# Replacements in a minibinder against a Helicobacter AbiEii/AbiGii toxin family protein

A tyrosine, flanked by aliphatic and acidic side chains, marked the largely helical site on the target, a Helicobacter nucleotidyl transferase of the AbiEii/AbiGii toxin family. All structures and binding effects described here were predicted by computation, not measured.

Target sequence: MDGKKSHNRIELTLEEIYHEKLMRCVLENIQNTSLVLKGGTGLYMCYGLNRFSEDLDFDSDKRVEIHRDIEKSIPSDIILDTINLKKDTEMAKRYLIHYLIKEKPQEKHFLKIDISYKTPPFQNEIKVINNIKVVSIACMINNKLHTAFDGPHTRTKARDLFDLHFLAKNYTEHFTPDFAKRLMEFSKDLDQVYNTYYPHVREDTILNKIMDLETIVLELNTIATALHNKYSQIFPTQQTPQHKEPPTPSKGRRR

Starting binder sequence: MTPEQKAANIPMDRRPLADARPFLNRRMRSVREAGKDDAPAQVERLSLLLAKVERETARKIRPLQ

Modelled complex:
């Protein structure tokens, strides 16, 4: 089964077609390692995310060396320039694969591969979809919510908002009562969310062409509010136990 | 009355419209005031989005199939 028969039905540029071919070849050559795909490319390749995603992000319970696997993964119509190991710590590795497309050799490209050893997935959090080891949808939702609400600067990335909307709309049943409440609180000030994310949508070379921010802001709040209200009728507990910081409003209340 | 008290008075199946209409009206005003070449097309898009939200909210209120 080749990558041309992928179930993703978005229109790709020529460069994105070659980039995806390289990513799929890498994924094929590392499938017998401990690496488990996560993040936007996991959503794109395994769960039907309707935007292109250009990085490979992995979790692993063991340290891996994949330089040689990457070298073997170069399709005949791609020229490998160099493989740089930009980060190699106890907690993480980062490879940058610099390459050229043979039919457009004047343009330089790169593939970023990030490996995290910090929080390897449990066995029940690993799925195999289209011969790709990928974290479960529940794990994807948890990671996106953590990135949006708990990390520094992460709530300002347009791709995280896009992906949260995708997850809330298409994988609604995988949201826990706590996740639904947090998403509702995050999304309830429609103007604030719009104003916070608008500049980040504009600067994103993929999303500035496809992201309907008004629809996403509205649908995210509608879905989150409905789901929270549904859970409140079934599980009428007043609050969750908390050491976890609530979502903070960003600057951008009516300016 | 607090915003939380006001929200509690709105039937749960109508709350999305109660928030969506003023939001989209503000977005349409902002698009008109900016006056860019695509403003008429963007106002039309936002008007259609509001109409969609109004239809979806009305469907949820009706008890009939």
């Amino acid at each position: 089964m080749d990558g041309k028969k992928s179930h993703n039905r978005i229109e790709l540029t020529l460069e994105e077609i070659y980039h995806e071919k390289l990513m799929r070849c890498v994924l094929e050559n590392i499938q017998n390692t401990s690496l488990v795909l996560k993040g936007g490319t996991g959503l794109y390749m395994c769960y039907g995310l309707n935007r292109f995603s250009e990085d490979l992000d992995f979790d692993s319970d063991k340290r891996v060396e994949i330089h040689r696997d990457i070298e073997k993964s170069i399709p005949s119509d791609i020229i490998l320039d160099t493989i740089n190991l930009k980060k190699d710590t106890e907690m993480a590795k980062r490879y940058l694969i610099h390459y050229l497309i043979k039919e457009k050799p004047q343009e330089k490209h790169f593939l970023k591969i990030d490996i995290s050893y910090k929080t390897p997935p449990f066995q029940n959090e690993i799925k195999v979809i289209n011969n790709i080891k990928v974290v479960s949808i529940a794990c994807m939702i948890n990671n996106k919510l953590h990135t949006a609400f708990d990390g520094p600067h992460t709530r300002t990335k347009a791709r995280d908002l896009f992906d949260l909307h995708f997850l809330a709309k298409n994988y609604t049943e995988h949201f826990t009562p706590d996740f639904a409440k947090r998403l509702m609180e995050f999304s309830k000030d429609l103007d604030q969310v719009y104003n916070t994310y608008y500049p980040h949508v504009r600067e994103d070379t993929i999303l500035n062409k496809i992201m309907d921010l008004e629809t996403i802001v509205l649908e995210l709040n509608t879905i989150a509010t409905a789901l929270h209200n549904k859970y409140s009728q079934i599980f009428p507990t007043q609050q969750t136990p908390q050491h976890k910081e609530p979502p903070t409003p960003s600057k951008g209340r009516r300016r | 009355m607090t915003p939380e008290q006001k929200a509690a008075n709105i039937p749960m199946d109508r709350r999305p419209l109660a928030d969506a209409r003023p939001f989209l009206n503000r977005r349409m005003r902002s698009v008109r005031e900016a006056g860019k070449d695509d403003a008429p097309a963007q106002v039309e898009r936002l008007s259609l989005l509001l109409a969609k939200v109004e239809r979806e909210t009305a469907r949820k209120i009706r008890p009939l199939q």

The binder had 65 residues, so higher residue numbers always belong to the target. Each step was made on the best design so far, termed the reference, and compared with it.

## Step 1: D19R, R45K and L49N

In the binder's first helix, Asp19 grazed target Leu190 and Asn221. In its second, Arg45 formed salt bridges with Asp212 and Glu214, and Leu49 lay against Glu214, Thr215 and Leu218. Together, the replacements were predicted to be detrimental to binding and were dropped.

The binder adopted a different pose, with Arg19 against Lys188, Lys45 paired only with Asp212, and Asn49 hydrogen-bonded to Thr215. Lost nonpolar contact and charge pairing may both have contributed.

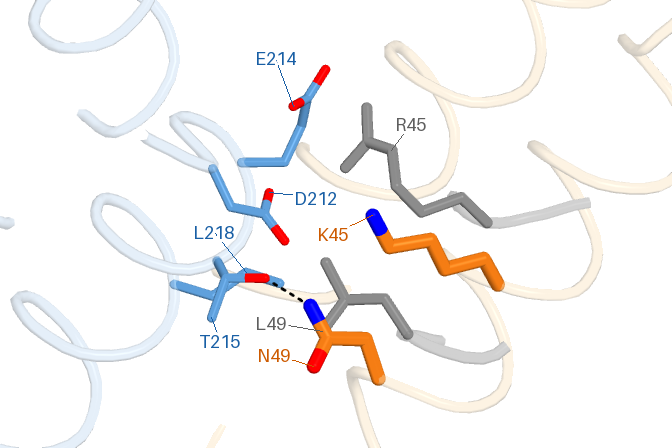
L49N and R45K near target Asp212, Glu214, Thr215 and Leu218, with old side chains gray, new ones orange and target residues blue. Dashes in these pictures mark polar contacts in a single prediction; the discussion ignores those that don't recur across predictions.

## Step 2: P22G

Pro22, in the binder's first helix, had no stable contact with the target. Introduced into the reference, P22G produced a gain in predicted binding and was carried forward.

Gly22 made no stable contact either, but the pose shifted. The contacts did not explain the gain, although removing a rigid proline may have let the helix settle differently.

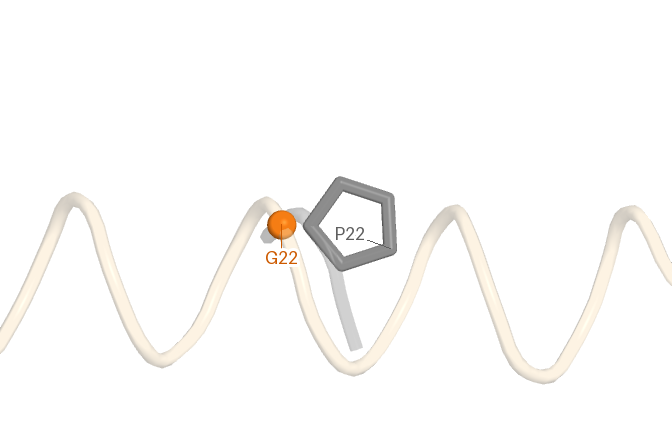
P22G, with no target residue near enough to be drawn.

## Step 3: K36M, L49I and V53F

Binder Lys36 sat in a loop near the similarly charged Arg202. Leu49 rested on Glu214, Thr215 and Leu218, and Val53, a helical turn away, brushed Leu218. In this variant, the binder's modelled hold on the target was essentially unchanged, and the reference was retained.

Met36 removed the like-charge pairing and Phe53 reached Thr222, while Ile49 only skimmed Asp212, Thr215 and Leu218. Gains elsewhere may have offset looser packing by the branched isoleucine.

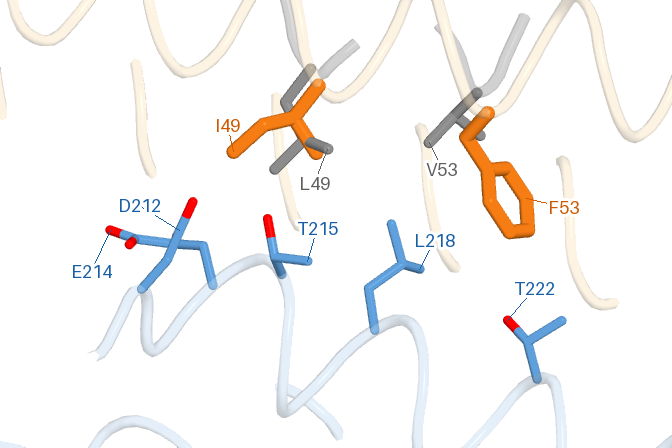
L49I and V53F with target Asp212, Glu214, Thr215, Leu218 and Thr222.

## Step 4: F23V

Phe23, in the binder's first helix, nestled among Leu190, Asp191, Tyr194, Glu214, Val217 and Leu218. Binding after F23V was predicted to be greatly reduced, and the replacement was discarded.

The variant could not be placed on the target with confidence. Valine was probably too short to fill the space occupied by the ring.

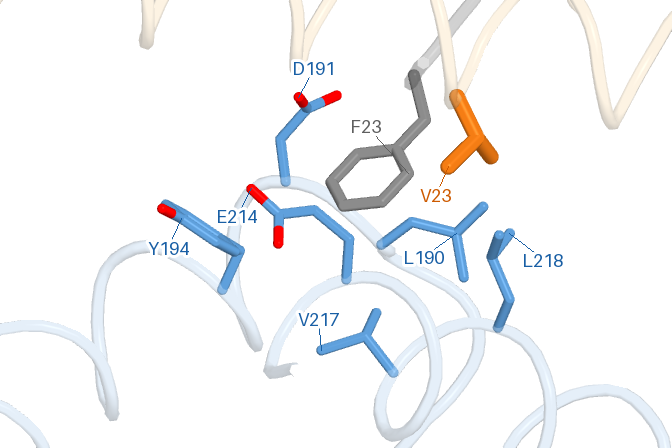
F23V overlaid on the reference pose, with target Leu190, Tyr194, Val217 and Leu218.

## Step 5: F23W

Tryptophan replaced binder Phe23 in the same pocket beside Tyr194 and Leu218. Computed affinity after F23W was sharply reduced, so phenylalanine stayed.

Trp23 kept most of the packing partners and hydrogen-bonded to Asp191. The pose shifted, and binder Lys52 gained a salt bridge to Glu219 while Arg27 ceased to lie against Glu214. The larger ring may have displaced the helix at a cost the new polar contacts could not repay.

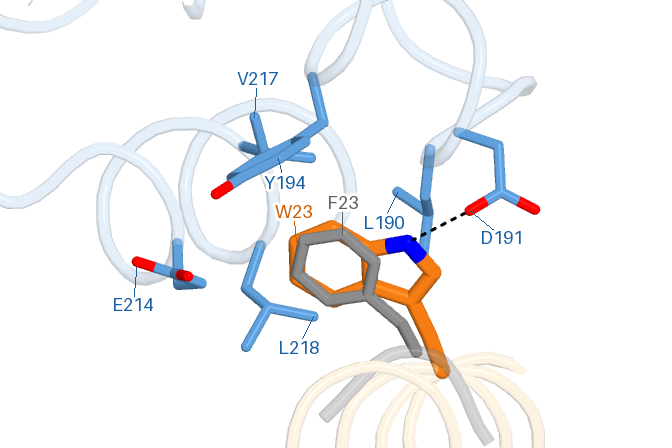
F23W among target Leu190, Asp191, Tyr194, Glu214, Val217 and Leu218.

## Step 6: L49H

Binder Leu49 covered Glu214, Thr215 and Leu218. With L49H, binding was expected to fall far below that of the reference, which was kept.

His49 lay against Thr215 and hydrogen-bonded to it and to Asp212, but no longer covered Glu214 or Leu218. Hydrogen bonds, for which water competes, were apparently a poor exchange for nonpolar packing.

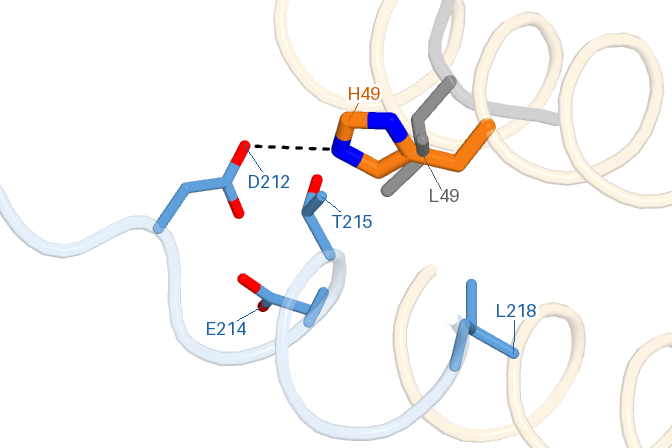
L49H with target Asp212, Glu214, Thr215 and Leu218.

## Step 7: F23H

A smaller, polar ring replaced binder Phe23, whose neighbors included Tyr194, Val217 and Leu218. F23H was predicted to be highly detrimental to binding and was not adopted.

In a shifted pose, His23 still touched Leu190, Tyr194 and Glu214 and hydrogen-bonded to Asp191 and Glu214. Packing against Val217 and Leu218 disappeared, as did the salt bridge from binder Arg45 to Glu214. Histidine probably served the pocket's acidic edge at the expense of its hydrophobic side.

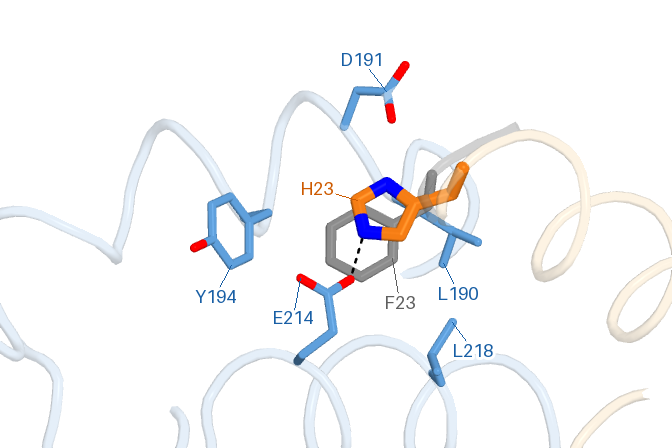
F23H, with the reference binder overlaid on the new pose, near target Leu190, Asp191, Tyr194, Glu214 and Leu218.

## Step 8: F23N, R26M and R45P

Binder Phe23 filled the pocket at Tyr194, Arg26 paired with Asp191, and Arg45 paired with Asp212 and Glu214. Introduced into the reference, these replacements produced a large loss in computed binding and were dropped.

No reliable pose emerged. Losing the ring, removing positive charges and placing proline in a helix could each have contributed, but their effects were not separable.

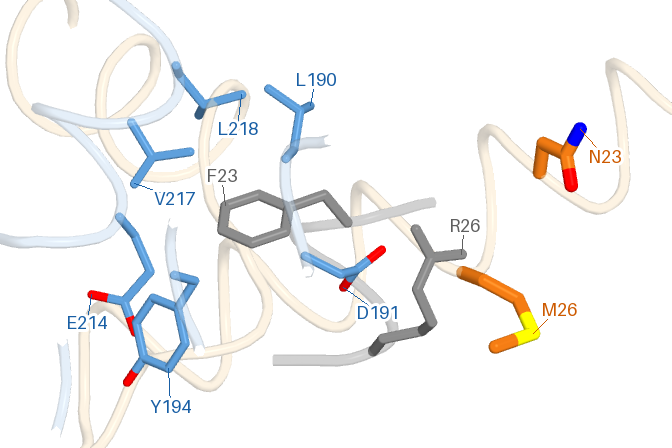
F23N and R26M overlaid on the reference pose, with target Leu190, Asp191, Tyr194 and Leu218.

## Step 9: R27K

Arg27, in the binder's first helix, lay against Tyr194 and Glu214, hydrogen-bonding to the former and forming a salt bridge with the latter. In the R27K variant, the predicted hold on the target was much weaker, and arginine was retained.

Lys27 kept only the packing against Tyr194. Because charge was conserved, the loss pointed to the reach and hydrogen-bonding geometry of arginine's guanidinium group.

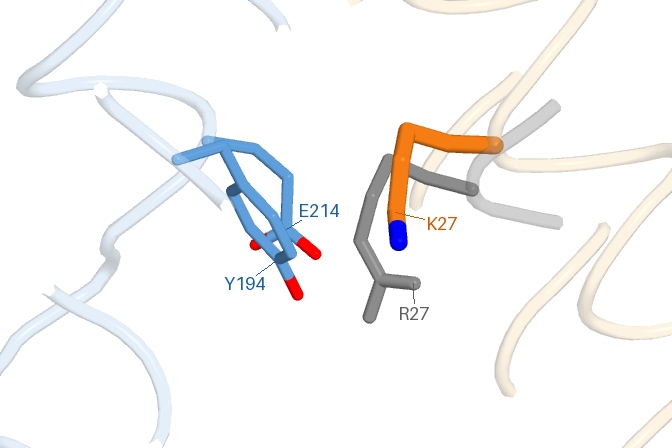
R27K with target Tyr194 and Glu214.

## Step 10: L24F

Leu24, in the binder's first helix, touched Leu218. Binding after L24F was reduced in the prediction, and the reference stood.

Phe24 met Glu214 instead, and the pose shifted. Binder Ala20 and Val53 moved onto Leu218 and Arg26 onto Asp191, but Phe23 lost Leu218, and Leu49 lost both Leu218 and Glu214. The added bulk probably disturbed a better-fitting cluster.

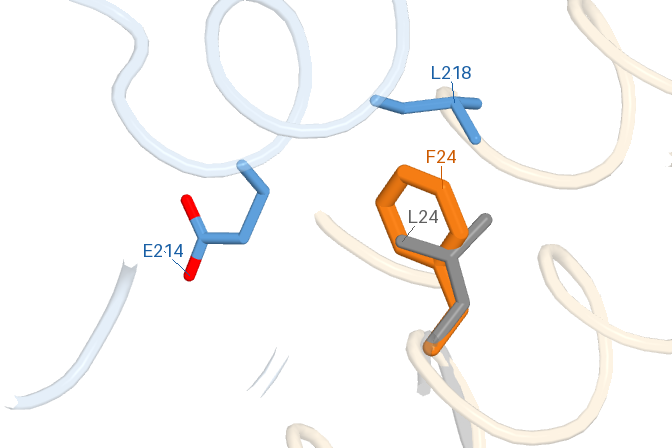
L24F with target Glu214 and Leu218.

## Step 11: L49F

An aromatic ring replaced binder Leu49 over Glu214, Thr215 and Leu218. With L49F, binding was expected to decrease relative to the reference, so leucine remained.

Phe49 kept the same partners, but binder Phe23 and Leu24 lost contact with Leu218 as Ala20 gained it. The ring may have crowded its neighbors, suggesting that shape mattered here as well as hydrophobicity.

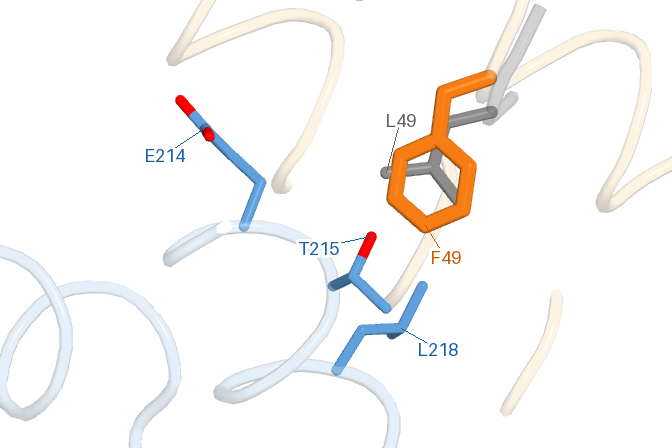
L49F with target Glu214, Thr215 and Leu218.

## Step 12: R45N

Binder Arg45 bridged Asp212, in a target loop, and the helical Glu214. R45N was predicted to be detrimental to binding and was set aside.

Asn45 made no lasting target contact, presumably because a short, neutral side chain could not engage these carboxylates.

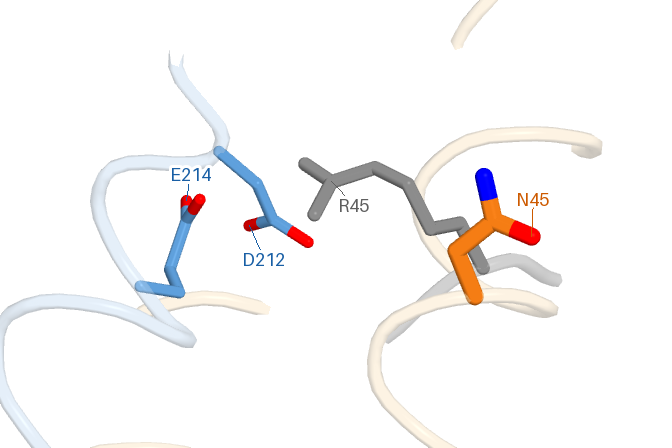
R45N with target Asp212 and Glu214.

## Step 13: P16S, S30A and K36G

Binder Pro16 had touched Thr222 in the starting design, but in the reference neither it nor Ser30, also in the first helix, contacted the target consistently. Loop residue Lys36 remained near Arg202. In this variant, the modelled hold on the target was stronger, and it became the reference.

Ser16 lightly touched Asn221 and Thr225, and binder Met12 settled against Thr225. Ala30 and Gly36 had no stable partners. A more regular helix and relief of charge repulsion were both plausible causes, but no replacement could be credited alone.

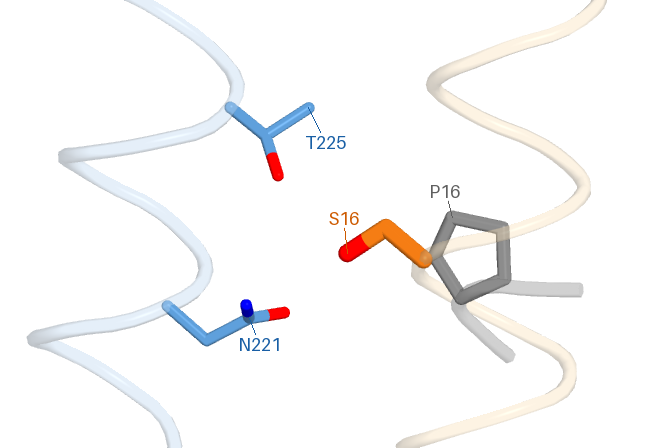
P16S with target Asn221 and Thr225.

## Step 14: L46R

Leu46, in the binder's second helix, rested against Glu214. Introduced into the reference, L46R produced no net change in predicted binding and was not carried forward.

Arg46 kept that contact and added a salt bridge to Glu214, while binder Ser16 gained a hydrogen bond to Asn221. Leu49 lost its contact with Glu214, which may have cancelled these gains.

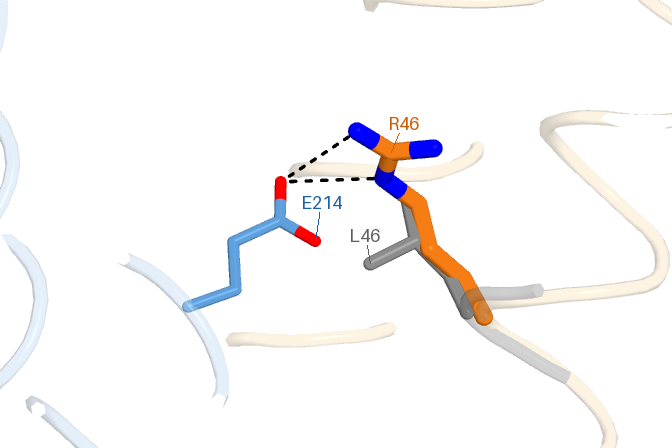
L46R with target Glu214.

## Step 15: R45W

Tryptophan replaced binder Arg45, the partner of Asp212 and Glu214. Computed affinity after R45W was greatly reduced, and the reference was kept.

Like asparagine, tryptophan found no stable contact, consistent with a need for positive charge here. The contacts did not explain why this loss was larger.

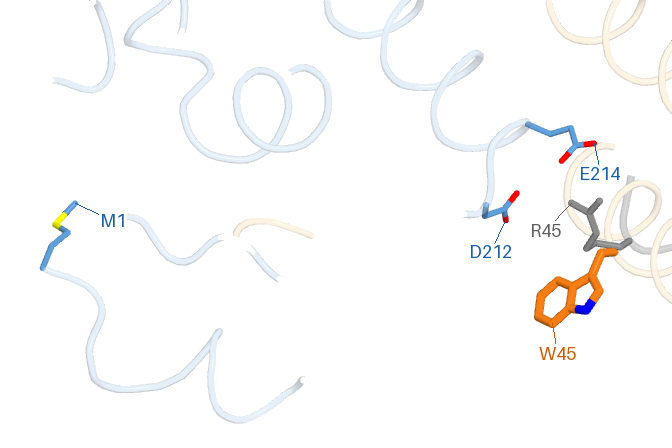
R45W with the target's Met1, Asp212 and Glu214.

## Step 16: P11A

Pro11, early in the binder's first helix, had no persistent target contact. With P11A, binding was expected to increase relative to the reference, and the replacement was kept.

Ala11 had no partner either, but binder Met1 now lay against Gln233, Ser16 hydrogen-bonded to Asn221, and Lys52 regained the salt bridge to Glu219 seen in the starting design. Alanine favors helices and may have helped align these residues.

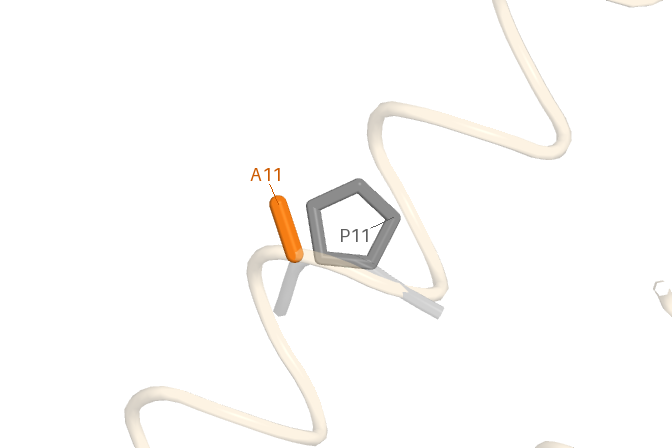
P11A, with no target residue within drawing distance.

## The design with P11A, P16S, P22G, S30A and K36G

The best design overall came from step 16. It was predicted to bind far better than the starting design, with a confidently modelled interface.

Final binder sequence: MTPEQKAANIAMDRRSLADARGFLNRRMRAVREAGGDDAPAQVERLSLLLAKVERETARKIRPLQ

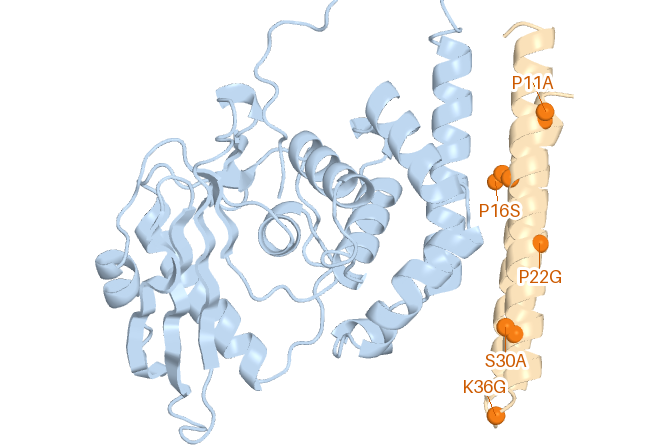
The whole final complex, with the target pale blue, the binder pale orange and side chains that differ from the start as orange spheres.

The predictions favored a closely fitted hydrophobic center: binder Phe23 in the pocket beside target Tyr194, with Leu24 and Leu49 joining it around Leu218. Around this center they favored positive charge, particularly Arg27 at Tyr194 and Glu214, and Arg45 at Asp212 and Glu214. Binder Arg26 and Lys52 also paired with Asp191 and Glu219, though neither was tested alone.

Every predicted gain came with removal of a proline from the binder's first helix. In the final model, Asn9, Met12, Asp13 and Ser16 of that helix engaged the target between Asn221 and Asn229.

The predictions disfavored smaller, larger or polar side chains at binder position 23, phenylalanine at 24 or 49, histidine at 49, lysine at 27, and neutral residues at 45. New hydrogen bonds did not appear to compensate for disturbed hydrophobic packing.